Side-chain chemistry of an antibody Fv against a Bacillales tail terminator

This site on the tail terminator of Bacillales asks a binder to cover aromatic and aliphatic side chains while satisfying the charges and backbone groups between them. Spread over strands, loops and a short helical stretch, it is a surface where burying a nonpolar patch risks stranding a polar neighbour. All structures and binding effects described here come from computation, not measurement.

Target sequence: MSGKEFIAYLTSLNFNVFPDANHLPDVDESQLPALFVFNTGGYSSDPDLPIQYPSFQVVVKGKSHKLNPLEMEKTEALAKKLINSLDQKTNYRIGGNTIYYSRAQQSNPIPIGLDIHDRPTFSTNFNFKLQPNVRGAI

Starting Fv: VH: EVQLQESGPSLVKPSQTLSLTCSVTGDSITRDLWNWIRKFPGNKLEYMGYISGRGETNYNPSLKSRISITRDTSKNQYYLQLNSVTTEDTATYYCARLDFFYPPEYWGQGTTLTVSS VL: DVLMTQTPLSLPVSLGDQASISCRSSQSLASYKGGSELEWYLQKPGQSPKLLIYKGSNRASGVPDRFSGSGSGTDFTLKISRVEAEDLGVYYCFQDVGLLRTFGAGTKLELK

The two are predicted to dock like this:
């Protein structure tokens, strides 16, 4: 499962997801809150391998809490909603992959703190068991 | 120290519904996968299905028309129902925590259920 | 469905013998990081199945070194280097690839 496939899936669930994986750009405030997807391992470059166990981090960033002190709570709530969307879900598809099981590594978002613009930032982390199909694996 | 224990009747008549309870201690059934397996006379094992920590179920297709797995999270219990039983459903029934990712695994002691007139 | 063919169905041994049990799947069980979606279980009379080997070759906690799992793809072997009395019982391979999990038919390890 690629980061692009995972981004597309999260977007289909109505999350605002940054379109490029594996980087955390300094985006404009109007683009927040947003999700930023990172591959954290557990997958192979071999497209013929039938079972894979990829992992992803999704960083959740909110608007500056200096302008609105509720932004911390809103950002945490968004991260909890993301966890609930994926935690312990079975038998579904992401792109060309059959997801047998997905699990959040933590039941609650991990606070990273504020960025240089005083924006609340949370980490969420997910493990998958999946099987790519020939088209999804290539 | 996760422990699972099966309970229910030891005898059921043909055409009735088999109902078993798995009581879980040491961990919450709101996480991981909670399974039913049975062993027939002659030592064949059959995987019957699971209920997930969020309540999603998946069943062996050979049983799909007759099986139901449910839970009560307030009691930390999950249940097996098998409708329209025949003598071919005579088996030892096990509940087990079997995960997709890694051990450890936990099994109940098993309960023998006979289907007989 | 993934079909599991286990051989032999009965394996008579003397204590101290090496024992070998074969399991073949109808499709590949290969997974990332060199493992396989295959487990081995031992069930002794009056007990629940006990996990011996997971992911094709990893010994579960408390399992003696005389047990080893090997193979890949569709062909798998459980070996017992020196059979002891406590090793007698029925051995099962088990596939965990997808939503339908299946057991092999079992191999009864018994004294000659």
């Amino acid at each position: 499962m690629s980061g692009k496939e995972f981004i597309a899936y999260l977007t289909s669930l109505n999350f605002n997801v940054f379109p490029d994986a594996n980087h955390l750009p300094d985006v404009d405030e109007s683009q927040l809150p947003a999700l930023f997807v990172f591959n954290t391992g557990g997958y192979s470059s071999d497209p013929d391998l039938p079972i894979q166990y990829p992992s992803f981090q999704v960083v959740v960033k909110g608007k500056s809490h200096k302008l609105n002190p509720l932004e911390m709570e809103k950002t945490e709530a968004l991260a909890k909603k993301l966890i609930n969307s994926l935690d312990q879900k079975t038998n579904y598809r992401i792109g060309g992959n059959t997801i047998y099981y997905s699990r959040a590594q933590q039941s609650n978002p991990i606070p990273i703190g504020l960025d240089i613009h005083d924006r609340p930032t949370f980490s969420t982390n997910f493990n998958f068991k999946l099987q790519p199909n020939v088209r999804g694996a290539i | 120290e996760v422990q699972l224990q099966e309970s229910g009747p030891s005898l059921v008549k043909p055409s009735q519904t088999l109902s078993l309870t798995c009581s879980v201690t040491g961990d919450s059934i709101t996480r991981d996968l909670w399974n039913w397996i049975r062993k027939f006379p002659g030592n064949k094992l059959e995987y019957m299905g699971y209920i997930s920590g969020r309540g999603e179920t998946n069943y062996n297709p050979s049983l799909k028309s007759r099986i139901s797995i449910t839970r009560d999270t307030s009691k930390n219990q999950y249940y097996l129902q098998l409708n329209s039983v025949t003598t071919e459903d005579t088996a030892t029934y096990y509940c087990a925590r079997l995960d997709f990712f890694y051990p450890p695994e936990y099994w109940g002691q098993g309960t023998t259920l006979t289907v007989s007139s | 469905d993934v079909l599991m063919t286990q051989t032999p169905l009965s394996l008579p041994v003397s204590l101290g013998d090496q024992a070998s049990i074969s399991c073949r799947s109808s499709q590949s069980l290969a997974s990332y990081k060199g493992g396989s979606e295959l487990e081995w279980y031992l069930q002794k009379p009056g007990q629940s199945p006990k996990l011996l080997i997971y992911k094709g070759s990893n010994r579960a906690s408390g399992v003696p070194d005389r047990f080893s799992g090997s193979g890949s793809g569709t062909d798998f072997t459980l070996k017992i280097s020196r059979v002891e009395a406590e090793d007698l019982g029925v051995y099962y391979c088990f596939q965990d690839v997808g939503l339908l999990r299946t057991f092999g038919a079992g191999t009864k390890l018994e004294l000659k």

Numbering is sequential along each chain, following no antibody scheme. Binder residues are labelled VH or VL, and all others belong to the target. Each round modifies the running best and is compared with it.

1. The first round swaps VH D to Y at position 32 and VH F to H at position 100. VH D32 forms a salt bridge with R103 and a backbone hydrogen bond to Q88, while VH F100 rests against Y101 and K129. The variant is expected to be a much weaker binder and is dropped. No reliable pose emerges; the lost charge or the more polar ring could be responsible.

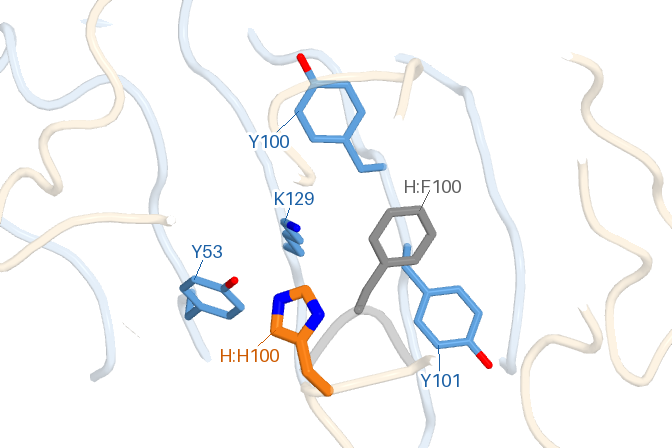
VH F to H at position 100, overlaid on the earlier design's pose, with the old side chain gray, the new one orange and target Y53, Y100, Y101 and K129 blue. Each close-up shows one of several predicted models, with close polar atoms joined by dashes; the text counts only contacts that most of the models share.

2. VH R to F at position 31 accompanies VH F to L at position 101. The arginine pairs with D87 and touches Q88, close to the like charge of R103; the phenylalanine nestles among Y53, Y101, R103, N127 and F128. A weaker binder is expected, so neither swap stays. The pose is uncertain, but leucine may fill that broad site less well than a ring.

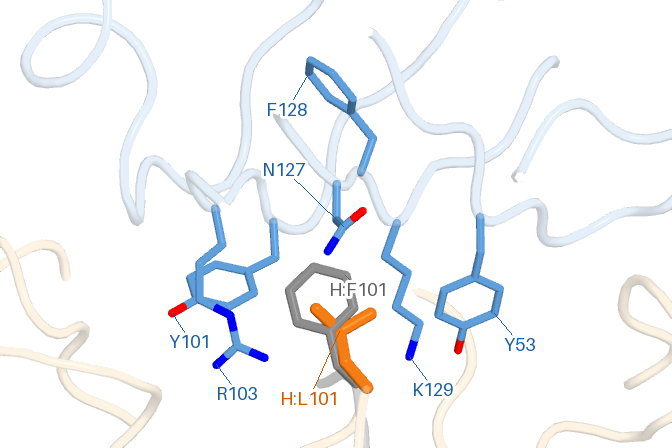
VH F to L at position 101, among target Y53, Y101, R103, N127 and F128.

3. This round combines VH S to R at position 52 with VL S to G at position 31. The VH serine grazes Q88 and T90, and the VL serine lies against I51. Predicted binding is far weaker, and the starting design stands. Without a dependable pose, crowding by arginine and loosening by glycine are only possibilities.

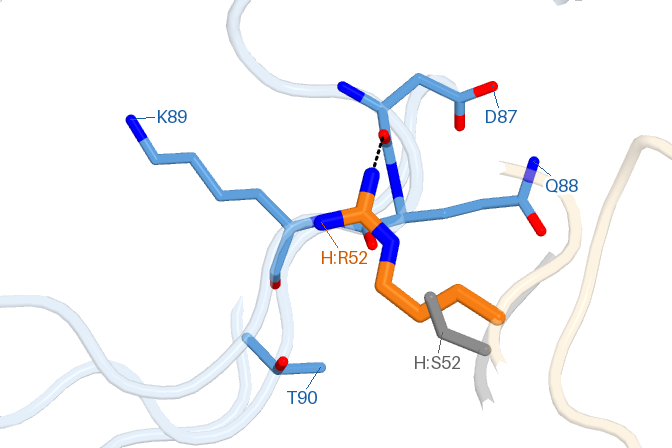
VH S to R at position 52, near target Q88, K89 and T90.

4. VH F to N at position 101 again replaces the ring beside Y101, while VL E to Y at position 37 replaces a glutamate that touches I51, hydrogen-bonds to Y53 and pairs with K129. Expected to bind much more weakly, the variant is rejected. It cannot be placed confidently, plausibly because nonpolar packing and a salt bridge are removed together.

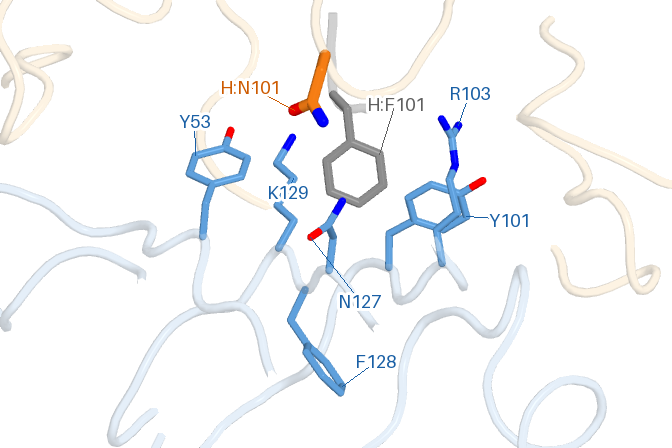
VH F to N at position 101, with target Y53, Y101, R103 and F128.

5. The swaps are VH S to G at position 52 and VH R to F at position 54. The serine's contact is marginal, whereas the arginine hydrogen-bonds to the backbone of N84 and D87 and lies along Q88 and K89. The expectation is a far weaker binder, and both are discarded. No firm pose results, though phenylalanine's inability to donate those bonds suggests one cause.

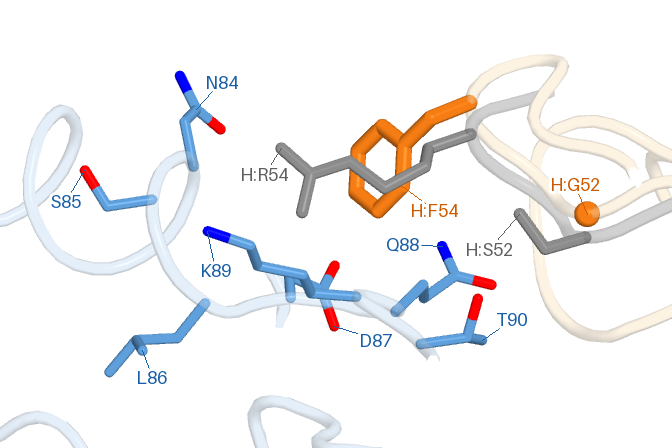
VH R to F at position 54 and VH S to G at position 52, overlaid on the earlier design's pose beside target N84 to T90.

6. A single swap, VH L to F at position 33, enlarges a side chain that leans on Y101. This design is expected to be a much weaker binder and is set aside. Its placement is unresolved, but the space may be too tight for a rigid ring.

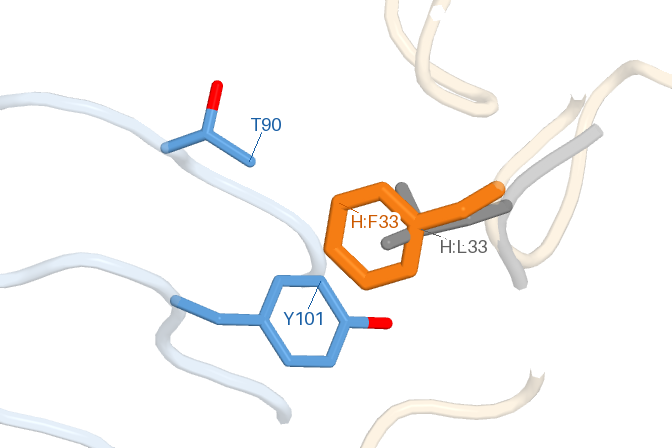
VH L to F at position 33, beside target T90 and Y101.

7. VH E to I at position 56 replaces a glutamate that rests on K89 and hydrogen-bonds to the backbone and side chain of T90. Expected binding falls sharply, so glutamate stays. No trustworthy pose is found; the polar bonds, which isoleucine cannot make, probably matter here.

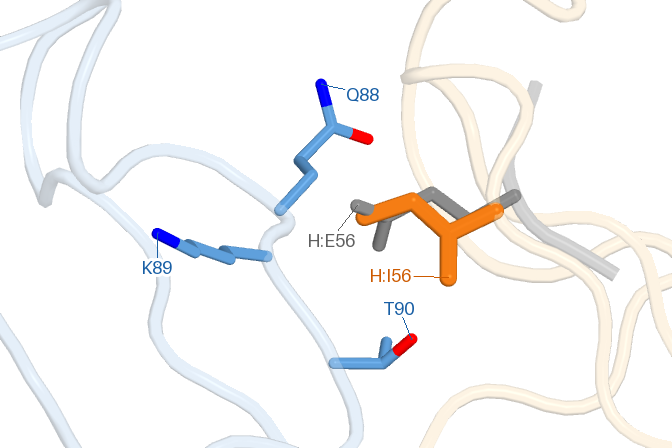
VH E to I at position 56, facing target Q88, K89 and T90.

8. VH Y to D at position 102 is paired with VL V to L at position 97. The tyrosine only brushes R103, and the valine contacts I51. The variant is expected to be a stronger binder and becomes the running best. Leucine still meets I51, aspartate has no steady partner, and VH T30 and VH R31 lose contact with Q88. These contacts do not explain the gain, although negative charge near R103 may help.

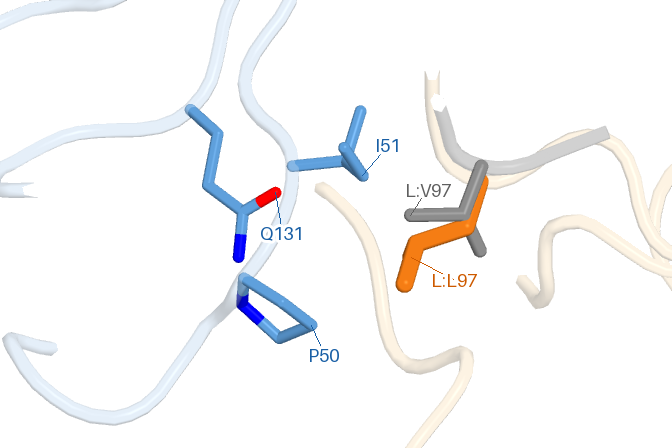
VL V to L at position 97, near target P50, I51 and Q131.

9. VH Y to W at position 50 comes with VH G to D at position 53. The tyrosine contacts and hydrogen-bonds to T90; the glycine scarcely reaches Q88. A much weaker binder is expected, and the pair is dropped. Tryptophan touches T90 without the bond, while aspartate meets Q88 and makes a backbone hydrogen bond to it as VH D32 loses its own. The added bulk may displace neighbouring residues.

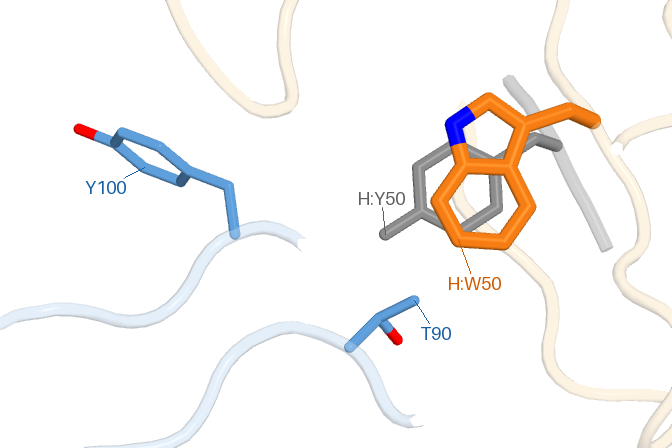
VH Y to W at position 50, beside target T90 and Y100.

10. VH R to N at position 31 replaces the partner of D87, and VH G to D at position 53 again adds a side chain beside Q88. Binding is predicted to be far weaker, leaving the running best unchanged. The pose is doubtful. Both variants with this aspartate fare badly, perhaps through crowding, but neither isolates it.

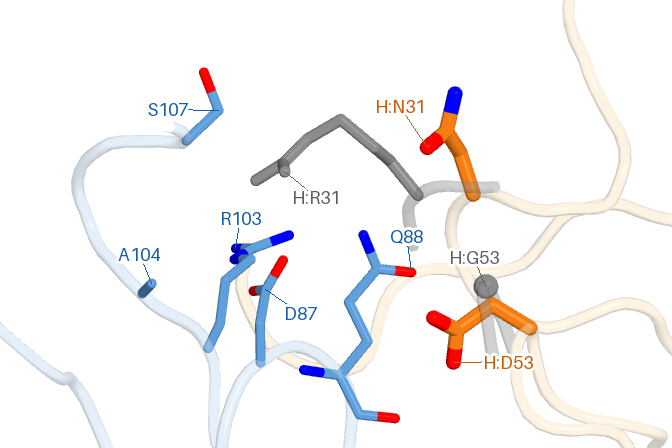
VH R to N at position 31 and VH G to D at position 53, near target D87, Q88 and R103.

11. VL Y to S at position 32 removes a ring lying over G42, Y43 and S44, from a residue whose backbone bonds to that of I51. The variant is expected to bind about equally well, and tyrosine is retained. Serine preserves the backbone bond, touches Y43 and Q52 and hydrogen-bonds to the Y53 backbone, while VL K33 gains contact with Y53. These additions apparently offset the missing ring.

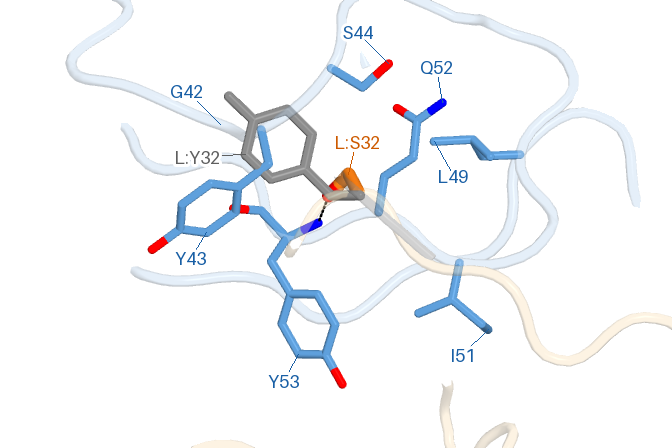
VL Y to S at position 32, with target G42, Y43, S44, I51, Q52 and Y53.

12. The swaps here are VH R to T at position 31, which pairs with D87, and VL G to V at position 98, which skims Y100. The result is expected to be a much weaker binder and is not kept. No convincing pose is available; threonine may offer too little reach, or valine may strain the loop.

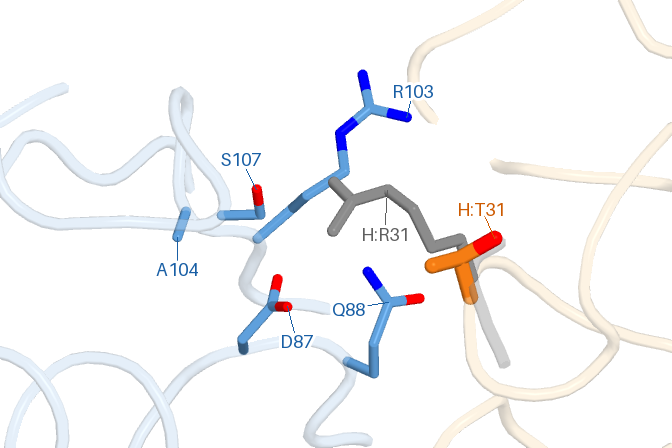
VH R to T at position 31, near target D87, Q88 and R103.

13. VH R to Y at position 31 and VL D to S at position 96 replace the salt-bridge partners of D87 and K129, respectively; the aspartate also makes a backbone hydrogen bond to K129. A stronger binder is expected, and both swaps carry forward. Tyrosine settles against Q88, serine keeps the backbone bond, VH D102 now pairs with R103, and VL Y32 reaches L49 and Q52. Trading positive charge near R103 for a ring may help, though neither swap can be credited alone.

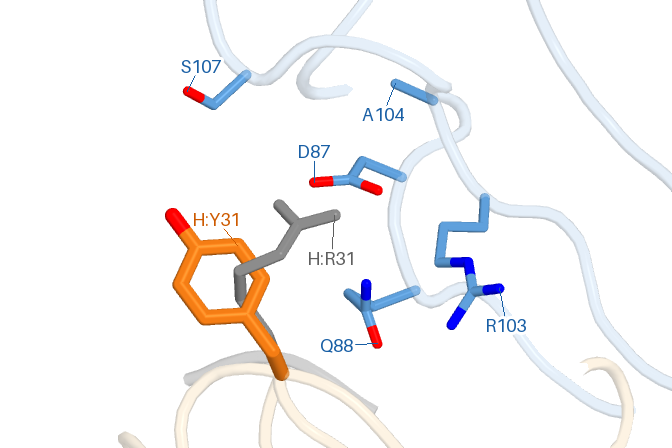
VH R to Y at position 31, with target D87, Q88, R103 and A104.

14. VH Y to L at position 50 replaces the ring and hydroxyl that engage T90. This variant is expected to be a stronger binder and becomes the running best. Leucine makes no lasting target contact, but new hydrogen bonds link VH N58 to T90, VH S52 to the Q88 backbone and the VH D32 backbone to Y101. A smaller residue probably lets its neighbours approach, consistent with the result for tryptophan.

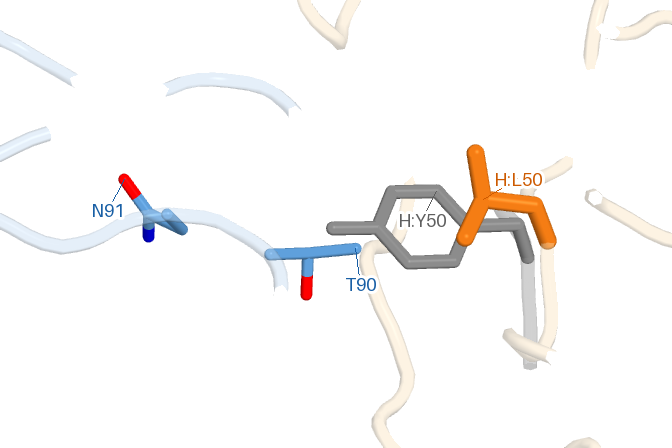
VH Y to L at position 50, near target T90 and N91.

15. VH D to Y at position 32 joins VH F to M at position 101. The aspartate pairs with R103 and makes backbone bonds to Q88 and Y101; the ring spans Y53, Y101, R103, N127 and F128. The design is expected to bind far more weakly and is discarded. Tyrosine keeps only the Q88 bond, and methionine loses Y53 and R103 while gaining K129. Although VL Y32 adds a bond to the Y43 backbone, the reduced hold on R103 probably dominates.

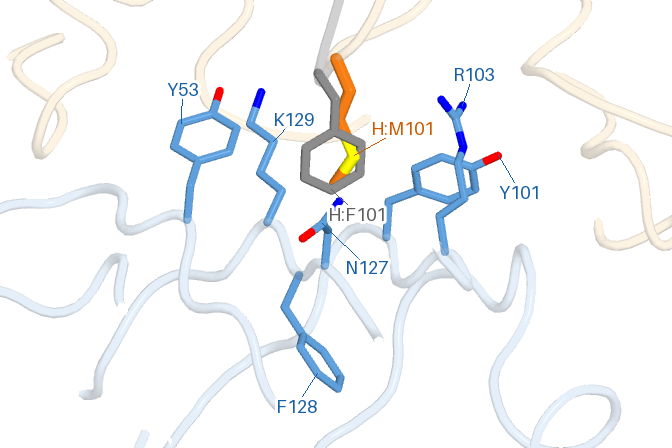
VH F to M at position 101, among target Y53, Y101, R103, F128 and K129.

16. VH S to N at position 52 and VH R to K at position 54 alter residues that bond to target backbone, the serine at Q88 and the arginine at N84 and D87. Weaker binding is expected, so the running best stands. Those bonds survive and asparagine adds one to T90, but lysine lacks arginine's packing against Q88 and K89. VH E56 also loses K89 and the T90 side-chain bond, and VH D32 loses Y101, suggesting a disturbed network.

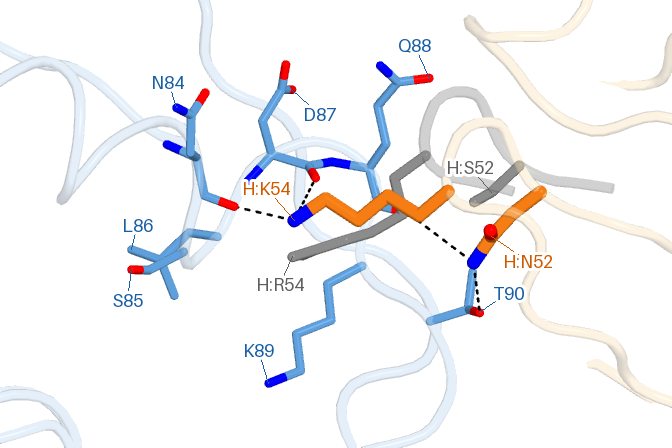
VH R to K at position 54 and VH S to N at position 52, along target N84 to T90.

The overall best comes from round 14 and is expected to be a far stronger binder than the start, with a confidently modelled interface. It carries VH Y31, L50 and D102 together with VL S96 and L97.

Final Fv: VH: EVQLQESGPSLVKPSQTLSLTCSVTGDSITYDLWNWIRKFPGNKLEYMGLISGRGETNYNPSLKSRISITRDTSKNQYYLQLNSVTTEDTATYYCARLDFFDPPEYWGQGTTLTVSS VL: DVLMTQTPLSLPVSLGDQASISCRSSQSLASYKGGSELEWYLQKPGQSPKLLIYKGSNRASGVPDRFSGSGSGTDFTLKISRVEAEDLGVYYCFQSLGLLRTFGAGTKLELK

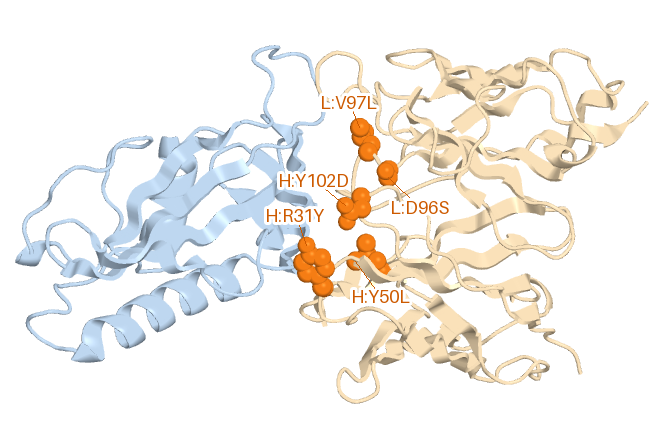
The final complex, with the target pale blue, the binder pale orange and side chains that differ from the start as orange spheres.

Around R103 and Y101, the predictions favor acidic side chains at VH positions 32, 99 and 102, phenylalanines at VH positions 100 and 101, leucine at VH position 33, and tyrosine at VH position 31, which ultimately hydrogen-bonds to R103. From N84 to T90, they favor the polar network of VH S52, R54, E56 and N58, with leucine leaving room at VH position 50. VL L97 covers P50 and I51, and VL E37 engages Y53 and K129, while the ring at VL position 32 appears dispensable.

The predictions argue against an aromatic ring at VH position 33 and a nonpolar residue at VH position 56. Less certainly, because these swaps come in pairs, they disfavor losing the charge of VH D32 or the ring of VH F101, replacing VH R54, or adding bulk at VH positions 50, 52 and 53.